# Fitting a minibinder to the helices and strand edge of an Ig-like domain-containing protein

A site that combines nonpolar side chains with exposed backbone poses two chemical problems. A binder must cover the greasy surface without crowding it, and it must replace the hydrogen bonds that the backbone would otherwise make with water. Here the site belonged to an Ig-like domain-containing protein from Streptomyces, and the binder was a 65-residue miniprotein. All structures and binding effects were computed rather than measured, and may be mistaken.

Target sequence: MTAGAAQALQVIMRSSRFEASDDRSTVARAAQDLSEGAGVSGTGDGDVCRIYTPVGTAEAELRITWRRSGSVPESDPDPKFTVLPMGERALTATDGAFLRFVCRSAKLTGAGPAHVDIGVERGGMPTTPEGDPGELKDAYATVAHSFSLAMAKELDCEDDAGLPEKPELRPRQ

Starting binder: MNIELKKLTPEEILELILALASASIGDEVTVSFEFEDSNGNPRIGYLYRDKDGRIYFYSYPKPRR

Folding the sequences together gives this model.
């Protein structure tokens, strides 16, 4: 029922989008910026969405961001992160998550596939995370996955950039 | 636009946020629902998308009967 109501809202809004410009969709706008921002370099960054959450901390904001890069060299991630087995690399912590995926799409210019990072972070003044650390890590990773999948669909990534339909929250190994 | 839903799980709230973020609408949208916070306390939640596409999530304790 409740999932059905959210799905119905999404269907209605998607129908309106077919009849109107997408200049007001934040995910579609971010995908367009990512596609156009490639330019010669094929790199860029920007916002997908900001969610203002005053409960728990004064004027806290949750920022969902995108970053496009070339093939990405690796340094070891900050020790606070747990590595998850989804996309090219998925990292989660008690205060944020990042999911990188590889997108092949006709909408993307440049040589080779695009490497896209979706980040979920708290904005504003830093505060100590509250709640169970495992639950926080799962929540941030879930949000990062959901927005990554939405972005992959907006970009028309081949095979949804290999992202699973549900987030993979258990570390491998 | 004002939409009232039943009790939502965290996953359903995220689906709703994503639907609001993905929508191409020119008007404000407010969606209300019940949920439980991390301590199990009942709350009434609101997701509000303004005309510029900003999303606000706020909530209050559910009124006592």
């Amino acid at each position: 029922m409740t999932a059905g109501a959210a799905q119905a809202l999404q269907v209605i809004m998607r129908s309106s989008r077919f009849e109107a410009s997408d200049d007001r969709s934040t995910v579609a706008r971010a995908a367009q910026d990512l596609s156009e921002g490639a330019g010669v370099s094929g790199t860029g960054d920007g916002d997908v969405c900001r969610i203002y959450t005053p409960v728990g901390t004064a004027e806290a904001e949750l920022r969902i961001t995108w970053r496009r890069s070339g093939s990405v060299p690796e340094s070891d991630p900050d020790p606070k992160f747990t590595v998850l087995p989804m996309g090219e690399r998925a990292l989660t912590a008690t205060d944020g998550a990042f999911l990188r995926f590889v997108c092949r799409s006709a909408k993307l210019t440049g040589a080779g596939p695009a490497h896209v990072d979706i980040g979920v972070e708290r904005g504003g003044m830093p505060t100590t995370p509250e709640g169970d650390p495992g639950e926080l890590k799962d929540a941030y990773a879930t949000v990062a996955h959901s927005f990554s999948l939405a972005m992959a669909k907006e970009l028309d990534c081949e095979d949804d950039a290999g992202l699973p339909e549900k987030p993979e929250l258990r570390p491998r190994q | 636009m004002n939409i009232e839903l039943k009790k939502l799980t965290p996953e359903e709230i995220l689906e709703l946020i994503l639907a609001l973020a993905s929508a191409s609408i020119g008007d404000e949208v407010t969606v209300s629902f019940e949920f439980e916070d991390s301590n199990g306390n009942p709350r009434i939640g609101y997701l509000y998308r303004d005309k510029d596409g900003r999303i606000y999530f706020y909530s209050y304790p559910k009124p006592r009967r």

In the starting model, the binder's helix laid L14, I17 and L18 against target residues including I51, V143 and F147, while binder A21 hydrogen-bonded to target T26 and V27. The binder's fourth strand paired with the backbone of target Y52. Each variant was made from, and compared with, the best design so far, called the parent.

## G26D+I55W

With G26D+I55W, the binder's predicted hold on the target loosened. In the parent, binder G26 grazed target R24, and binder I55 rested against target C49 and I51. The variant could not be placed reliably, so its contacts offered no explanation, and neither substitution could be blamed alone. The starting design remained the parent.

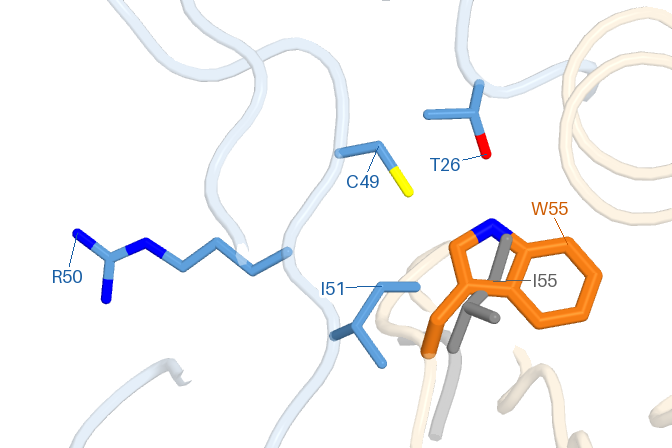
Binder I55W is shown near target T26, C49, R50 and I51, with the old side chain gray, the new one orange and target residues blue. Here and below, any dashes link polar atoms that lie close in one sampled model; a bond that most other predictions lack is treated as absent in the text.

## G53T

When G53T was introduced, the modelled complex was essentially no different. Glycine, in the binder's fourth strand, had only brushed target T26, whereas threonine settled against it. There was evidently room for a side chain, but filling it brought no clear benefit, and the parent was kept.

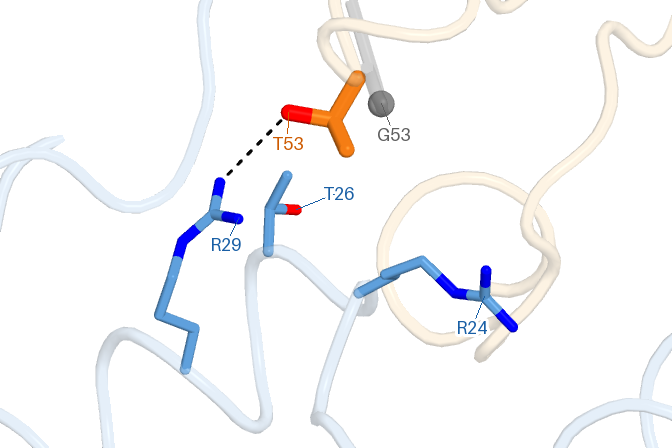
Binder G53T is shown with target R24, T26 and R29.

## L18V

In the predictions, L18V appeared to boost binding greatly. Leucine on the binder's helix had contacted target S146, F147 and A150, while valine kept only F147. Binder I17 lost its contact with target I51, but binder I55 gained a backbone hydrogen bond to target R50. The shorter side chain may have let the helix and strand seat more comfortably together. L18V was carried forward.

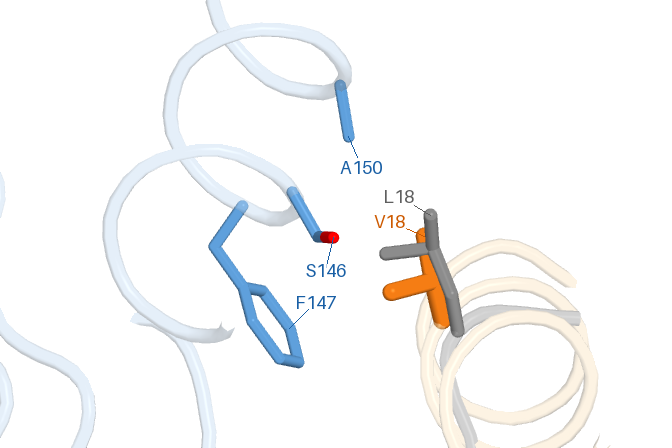
Binder L18V is shown with target S146, F147 and A150.

## I55N

As a result of I55N, predicted affinity decreased sharply. Asparagine kept the backbone hydrogen bond to target Y52, but lost the one to R50 along with isoleucine's packing against C49 and I51. A polar amide was probably a poor cover for this nonpolar patch. New contacts elsewhere, including binder M1 and I25 with target I12, did not compensate, and isoleucine stayed.

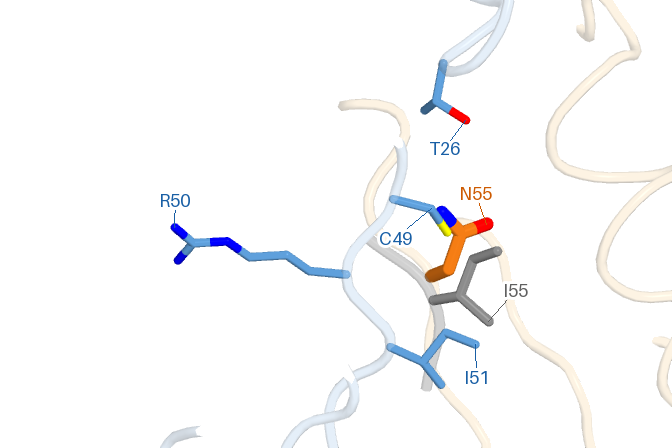
Binder I55N is shown beside target T26, C49, R50 and I51.

## Y58L

The computed binding outlook for Y58L was likely negative. Both side chains, on the binder's fourth strand, lay against target P54, so the local contacts did not explain the decline. Farther away, binder M1 gained target S15 and binder L5 lost target A5. Tyrosine was retained.

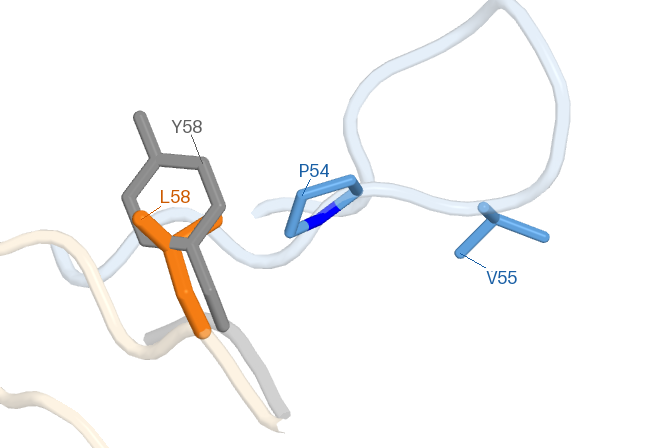
Binder Y58L is shown with target P54 and V55.

## S22K

With S22K, the binder's modelled hold was about unchanged. Serine, at the end of the helix, had skimmed target S16, S25 and V27; lysine leaned on V27 and formed a backbone hydrogen bond to S25. Contacts also appeared elsewhere, but binder I55 lost target C49 and binder Y58 lost target P54. Gains and losses may have cancelled, and lysine was not adopted.

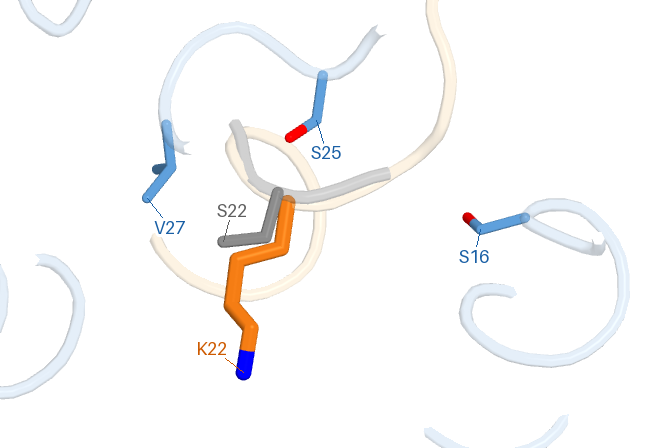
Binder S22K is shown among target S16, S25 and V27.

## E12K+A21V

When E12K+A21V was introduced, the predicted complex was much weaker. Binder E12 had made only slight contact with target T2, whereas binder A21 hydrogen-bonded to target T26 and sat against F147. The variant had no dependable bound arrangement. Crowding by valine was plausible, but could not be separated from the charge reversal at position 12. Both were dropped.

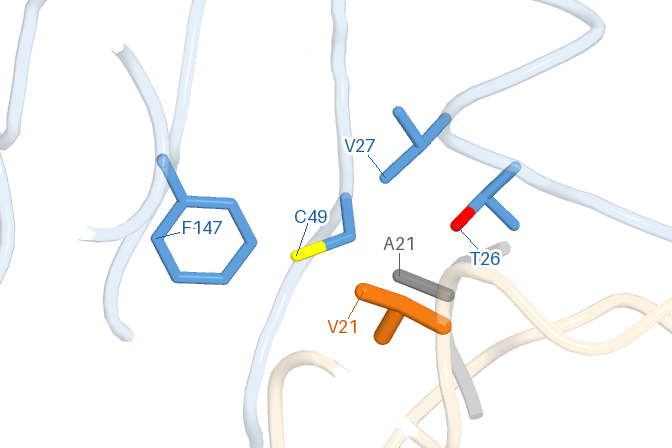
Binder A21V is shown with target T26, V27, C49 and F147.

## S24P

According to the calculations, S24P appeared to strengthen binding. This binder loop serine had lightly touched target S16, D23, R24 and S25, while proline rested against target M13 and R17. Among other shifts, binder I25 gained a backbone hydrogen bond to target R24, and binder I17 regained target I51. Proline restricts backbone rotation and may have held the loop in a suitable shape. S24P joined L18V in the parent.

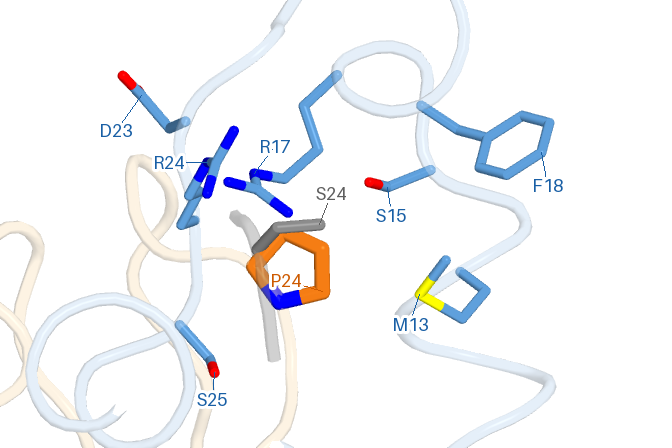
Binder S24P is shown with target M13, S15, R17, F18, D23, R24 and S25.

## S22M

After S22M, expected affinity held. Methionine turned serine's glancing contacts with target V27 and A150 into fuller packing, while binder I3 lost target A8 and binder V18 lost target S146. As with lysine, a longer side chain added local contact without a net benefit, so serine stayed.

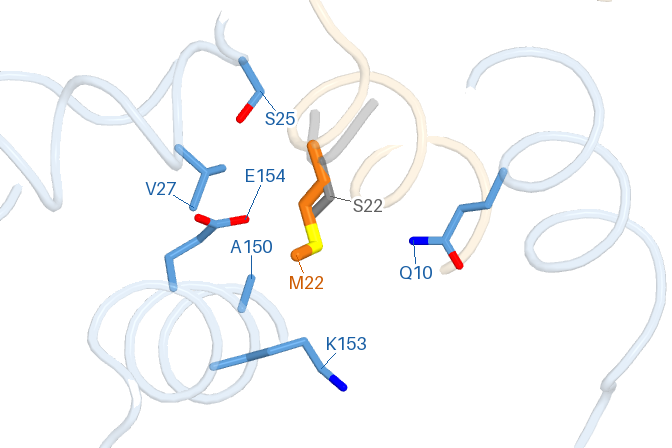
Binder S22M is shown with target Q10, S25, V27, A150, K153 and E154.

## S22Q+A23L

For S22Q+A23L, the predicted binding outlook was strongly negative. Both original residues had met the target only lightly. Glutamine now lay against target V27, and leucine against target I12 and F18, but binder M1, I3 and I17 lost target V11, A8 and F147, respectively. Since position 22 had tolerated long side chains, leucine was the likelier source of disruption, although it was not tested alone. The pair was set aside.

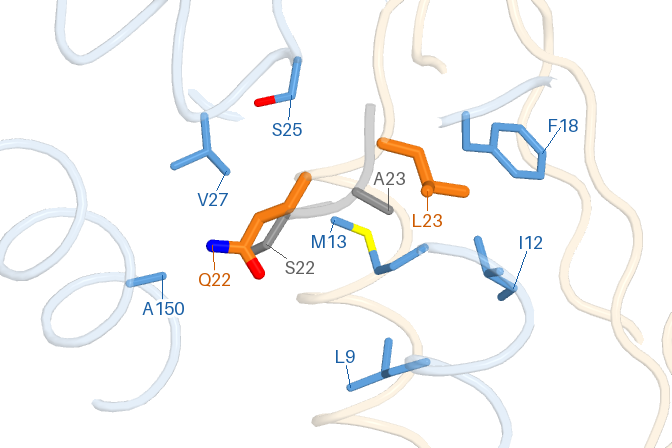
Binder S22Q+A23L is shown with target L9, I12, M13, F18, S25, V27 and A150.

## V18A+I55V

With V18A+I55V, the computed hold on the target loosened greatly. Binder V18 had covered target S146 and F147, and binder I55 had covered target C49 and I51. No trustworthy placement emerged for the variant. Trimming both side chains may have left too little nonpolar contact, though their separate effects were unknown. The parent stood.

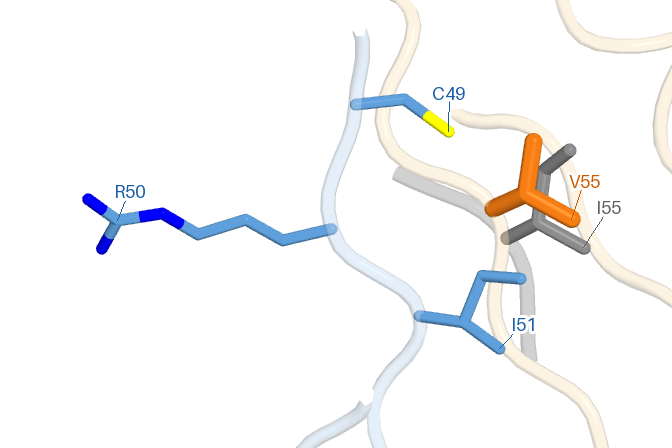
Binder I55V is shown beside target C49, R50 and I51.

## V18L+Y56W

When V18L+Y56W was introduced, the modelled complex was far weaker. Leucine kept target F147 and exchanged S146 for A150, while tryptophan kept target Y52 and added P54. Losses elsewhere included binder I17 against target F147. The earlier L18V result suggested that leucine was again a poor fit, but tryptophan could also have contributed. Neither was kept.

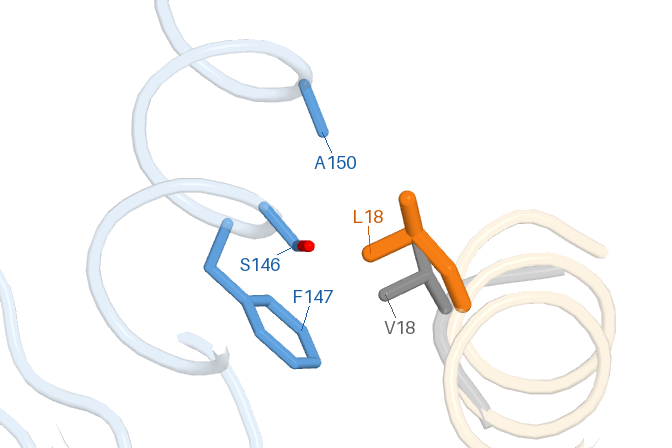
Binder V18L is shown with target S146, F147 and A150.

## R54Q

In the predictions, R54Q appeared to be neutral. Glutamine, on the binder's fourth strand, preserved arginine's contact with target Y52 and added a hydrogen bond to the backbone of target R50. A new hydrogen bond often merely replaces one to water, which might explain the lack of gain. Arginine stayed, although its charge seemed dispensable.

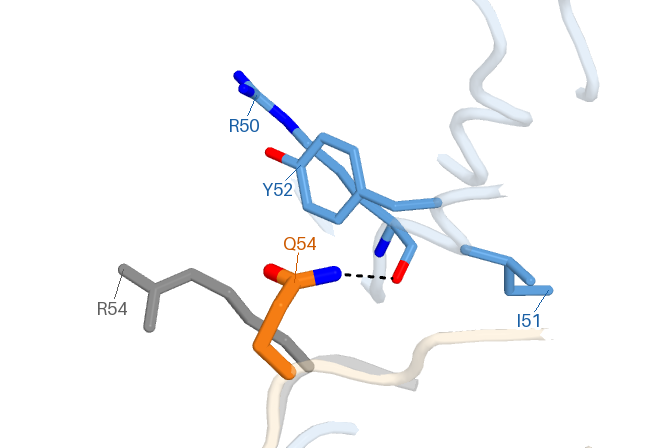
Binder R54Q is shown with target R50, I51 and Y52.

## I55W

As a result of I55W alone, computed affinity fell steeply. Tryptophan still contacted target C49 and I51 and added a hydrogen bond to T26, but the backbone bond to R50 disappeared. Binder A21 also lost a hydrogen bond to target T26, and binder R54 lost target Y52. The large ring probably disturbed the strand's seating. Together with I55N, this suggested that both shape and nonpolar character mattered. Isoleucine remained.

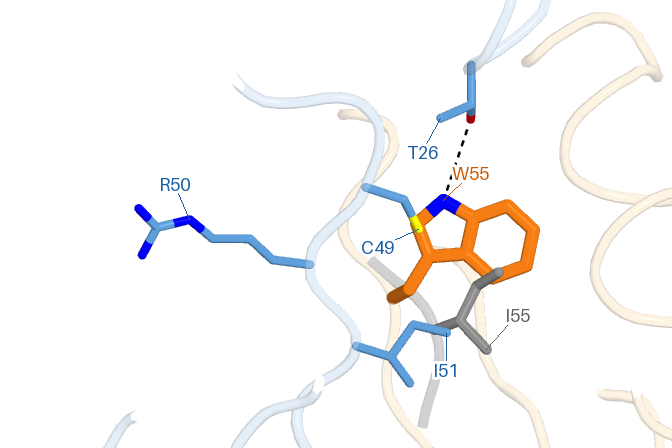
Binder I55W is shown among target T26, C49, R50 and I51.

## A23S

The modelled binding outlook for A23S was likely neutral. Like alanine, serine in this binder loop only grazed target L9, I12 and S25, and its small hydroxyl seemed easy to accommodate. Binder I3 and V18 lost target A8 and S146, respectively, without evident cost. The parent was unchanged.

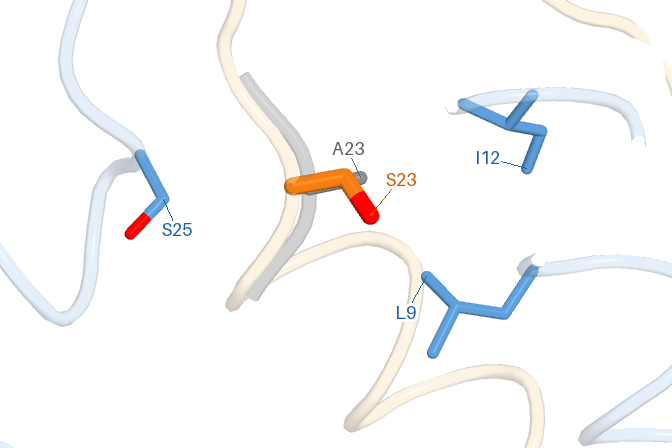
Binder A23S is shown with target L9, I12 and S25.

## A21I

With A21I, the binder's predicted hold became much looser. Isoleucine kept the backbone pairing with target T26 and V27 and the contact with F147, and added packing against T26 and V27. However, a further hydrogen bond to T26 vanished, and binder I17 and V18 lost target F147 and S146, respectively. Bulk where the backbones met probably displaced the helix, consistent with E12K+A21V. Alanine was retained.

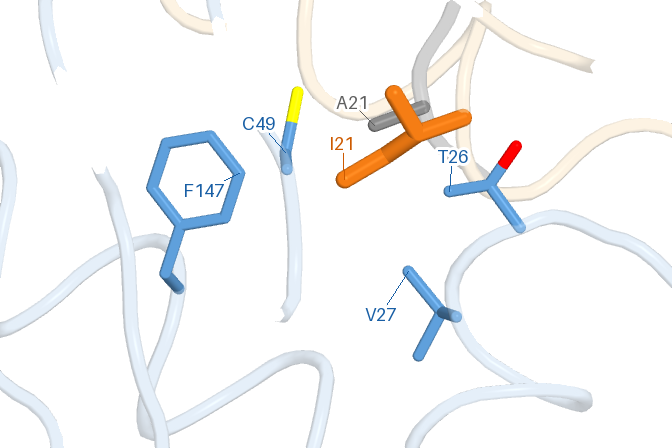
Binder A21I is shown with target T26, V27, C49 and F147.

## L16A+D27Q

When L16A+D27Q was introduced, the predicted complex was tighter. Binder helix position 16 remained peripheral, brushing target L9 instead of A5 and A8. In the binder's loop, glutamine gave up aspartate's salt bridge with target R17 and lay against target F18. Binder I3 and L5 gained target L9, and binder A19 gained target A6, while M1 and I3 shed some earlier contacts. The binder may have settled better against this helical surface, but neither substitution could take sole credit. Both were carried forward.

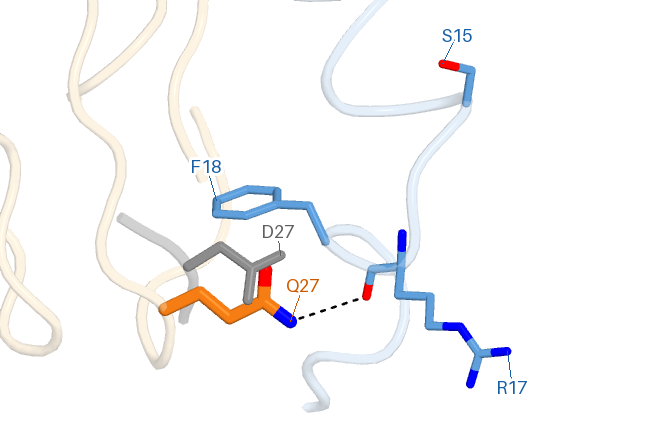
Binder D27Q is shown with target S15, R17 and F18.

## Q27E

Following Q27E, expected affinity decreased. Glutamate lost glutamine's packing against target F18 and only skirted R17, F18 and E19. The recently gained contacts of binder L5 and A19 also disappeared, though others formed. Because the side chains are similar in size, charge was the likely cause: a carboxylate is costly to remove from water, and target E19 may have repelled it. Glutamine stayed.

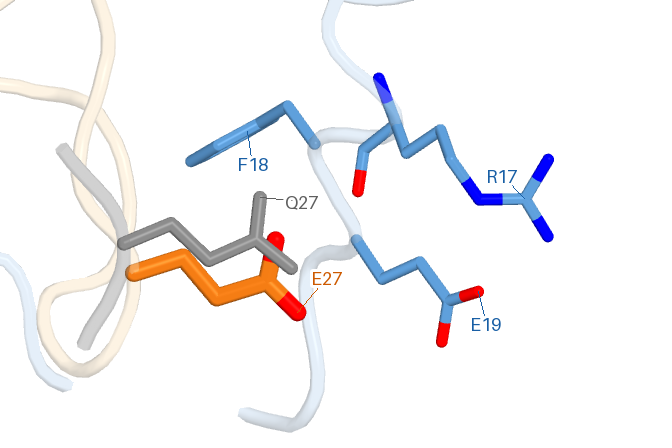
Binder Q27E is shown beside target R17, F18 and E19.

## V31W

The computed binding outlook for V31W was strongly negative. Valine, on the binder's second strand, had rested against target L9, whereas tryptophan made no consistent contact with the target. Binder I3 lost target L9 and I12, and binder L5 also lost L9. The bulky ring probably disrupted this cluster of nonpolar side chains, and it was not kept.

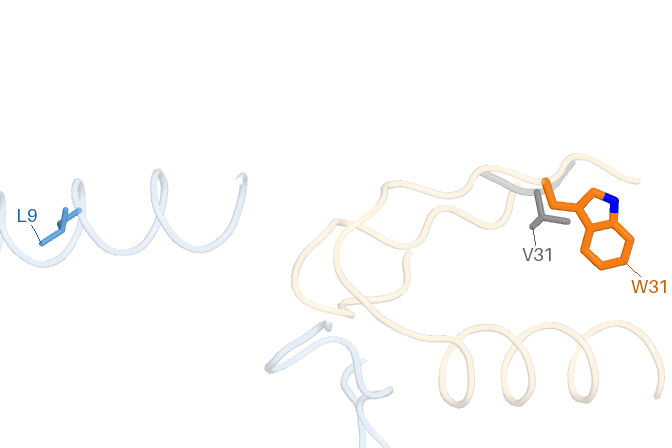
Binder V31W is shown with target L9.

## The design with L16A+L18V+S24P+D27Q

The best design overall carried L16A+L18V+S24P+D27Q. It was predicted to bind far better than the start, and its interface was modelled with confidence.

Final binder: MNIELKKLTPEEILEAIVALASAPIGQEVTVSFEFEDSNGNPRIGYLYRDKDGRIYFYSYPKPRR

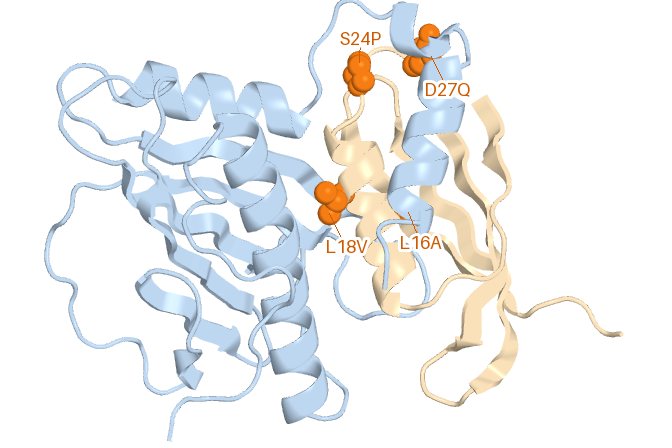
The whole final complex is shown with the target pale blue, the binder pale orange and the side chains that differ from the start as orange spheres.

## What this target wanted from a binder

The predictions favored a nonpolar helix face of modest bulk, with binder L14, I17, V18 and A21 covering the region around target V143 and F147. Valine suited position 18 better than leucine, and alanine suited position 21, where the backbone met target T26 and V27. On the binder's fourth strand, I55 and F57 supplied backbone pairing with the target strand around R50 and Y52. Isoleucine was preferred at 55, and tyrosine over leucine at 58.

In the binder's loop, the models favored proline at 24 and neutral glutamine over glutamate at 27, beside target F18. Binder I3, L5 and V31 formed an aliphatic cluster around target L9. Binder positions 22, 53 and 54 tolerated the single substitutions tried, and 23 accepted serine.

The predictions argued against bulk at binder positions 21, 31 and 55, and possibly 23, as well as a polar amide at 55, negative charge at 27, and shrinking 18 and 55 together. Extra contact at one residue often came with losses elsewhere, so the favored side chains were those that let the helix, loop and strand meet the target at the same time.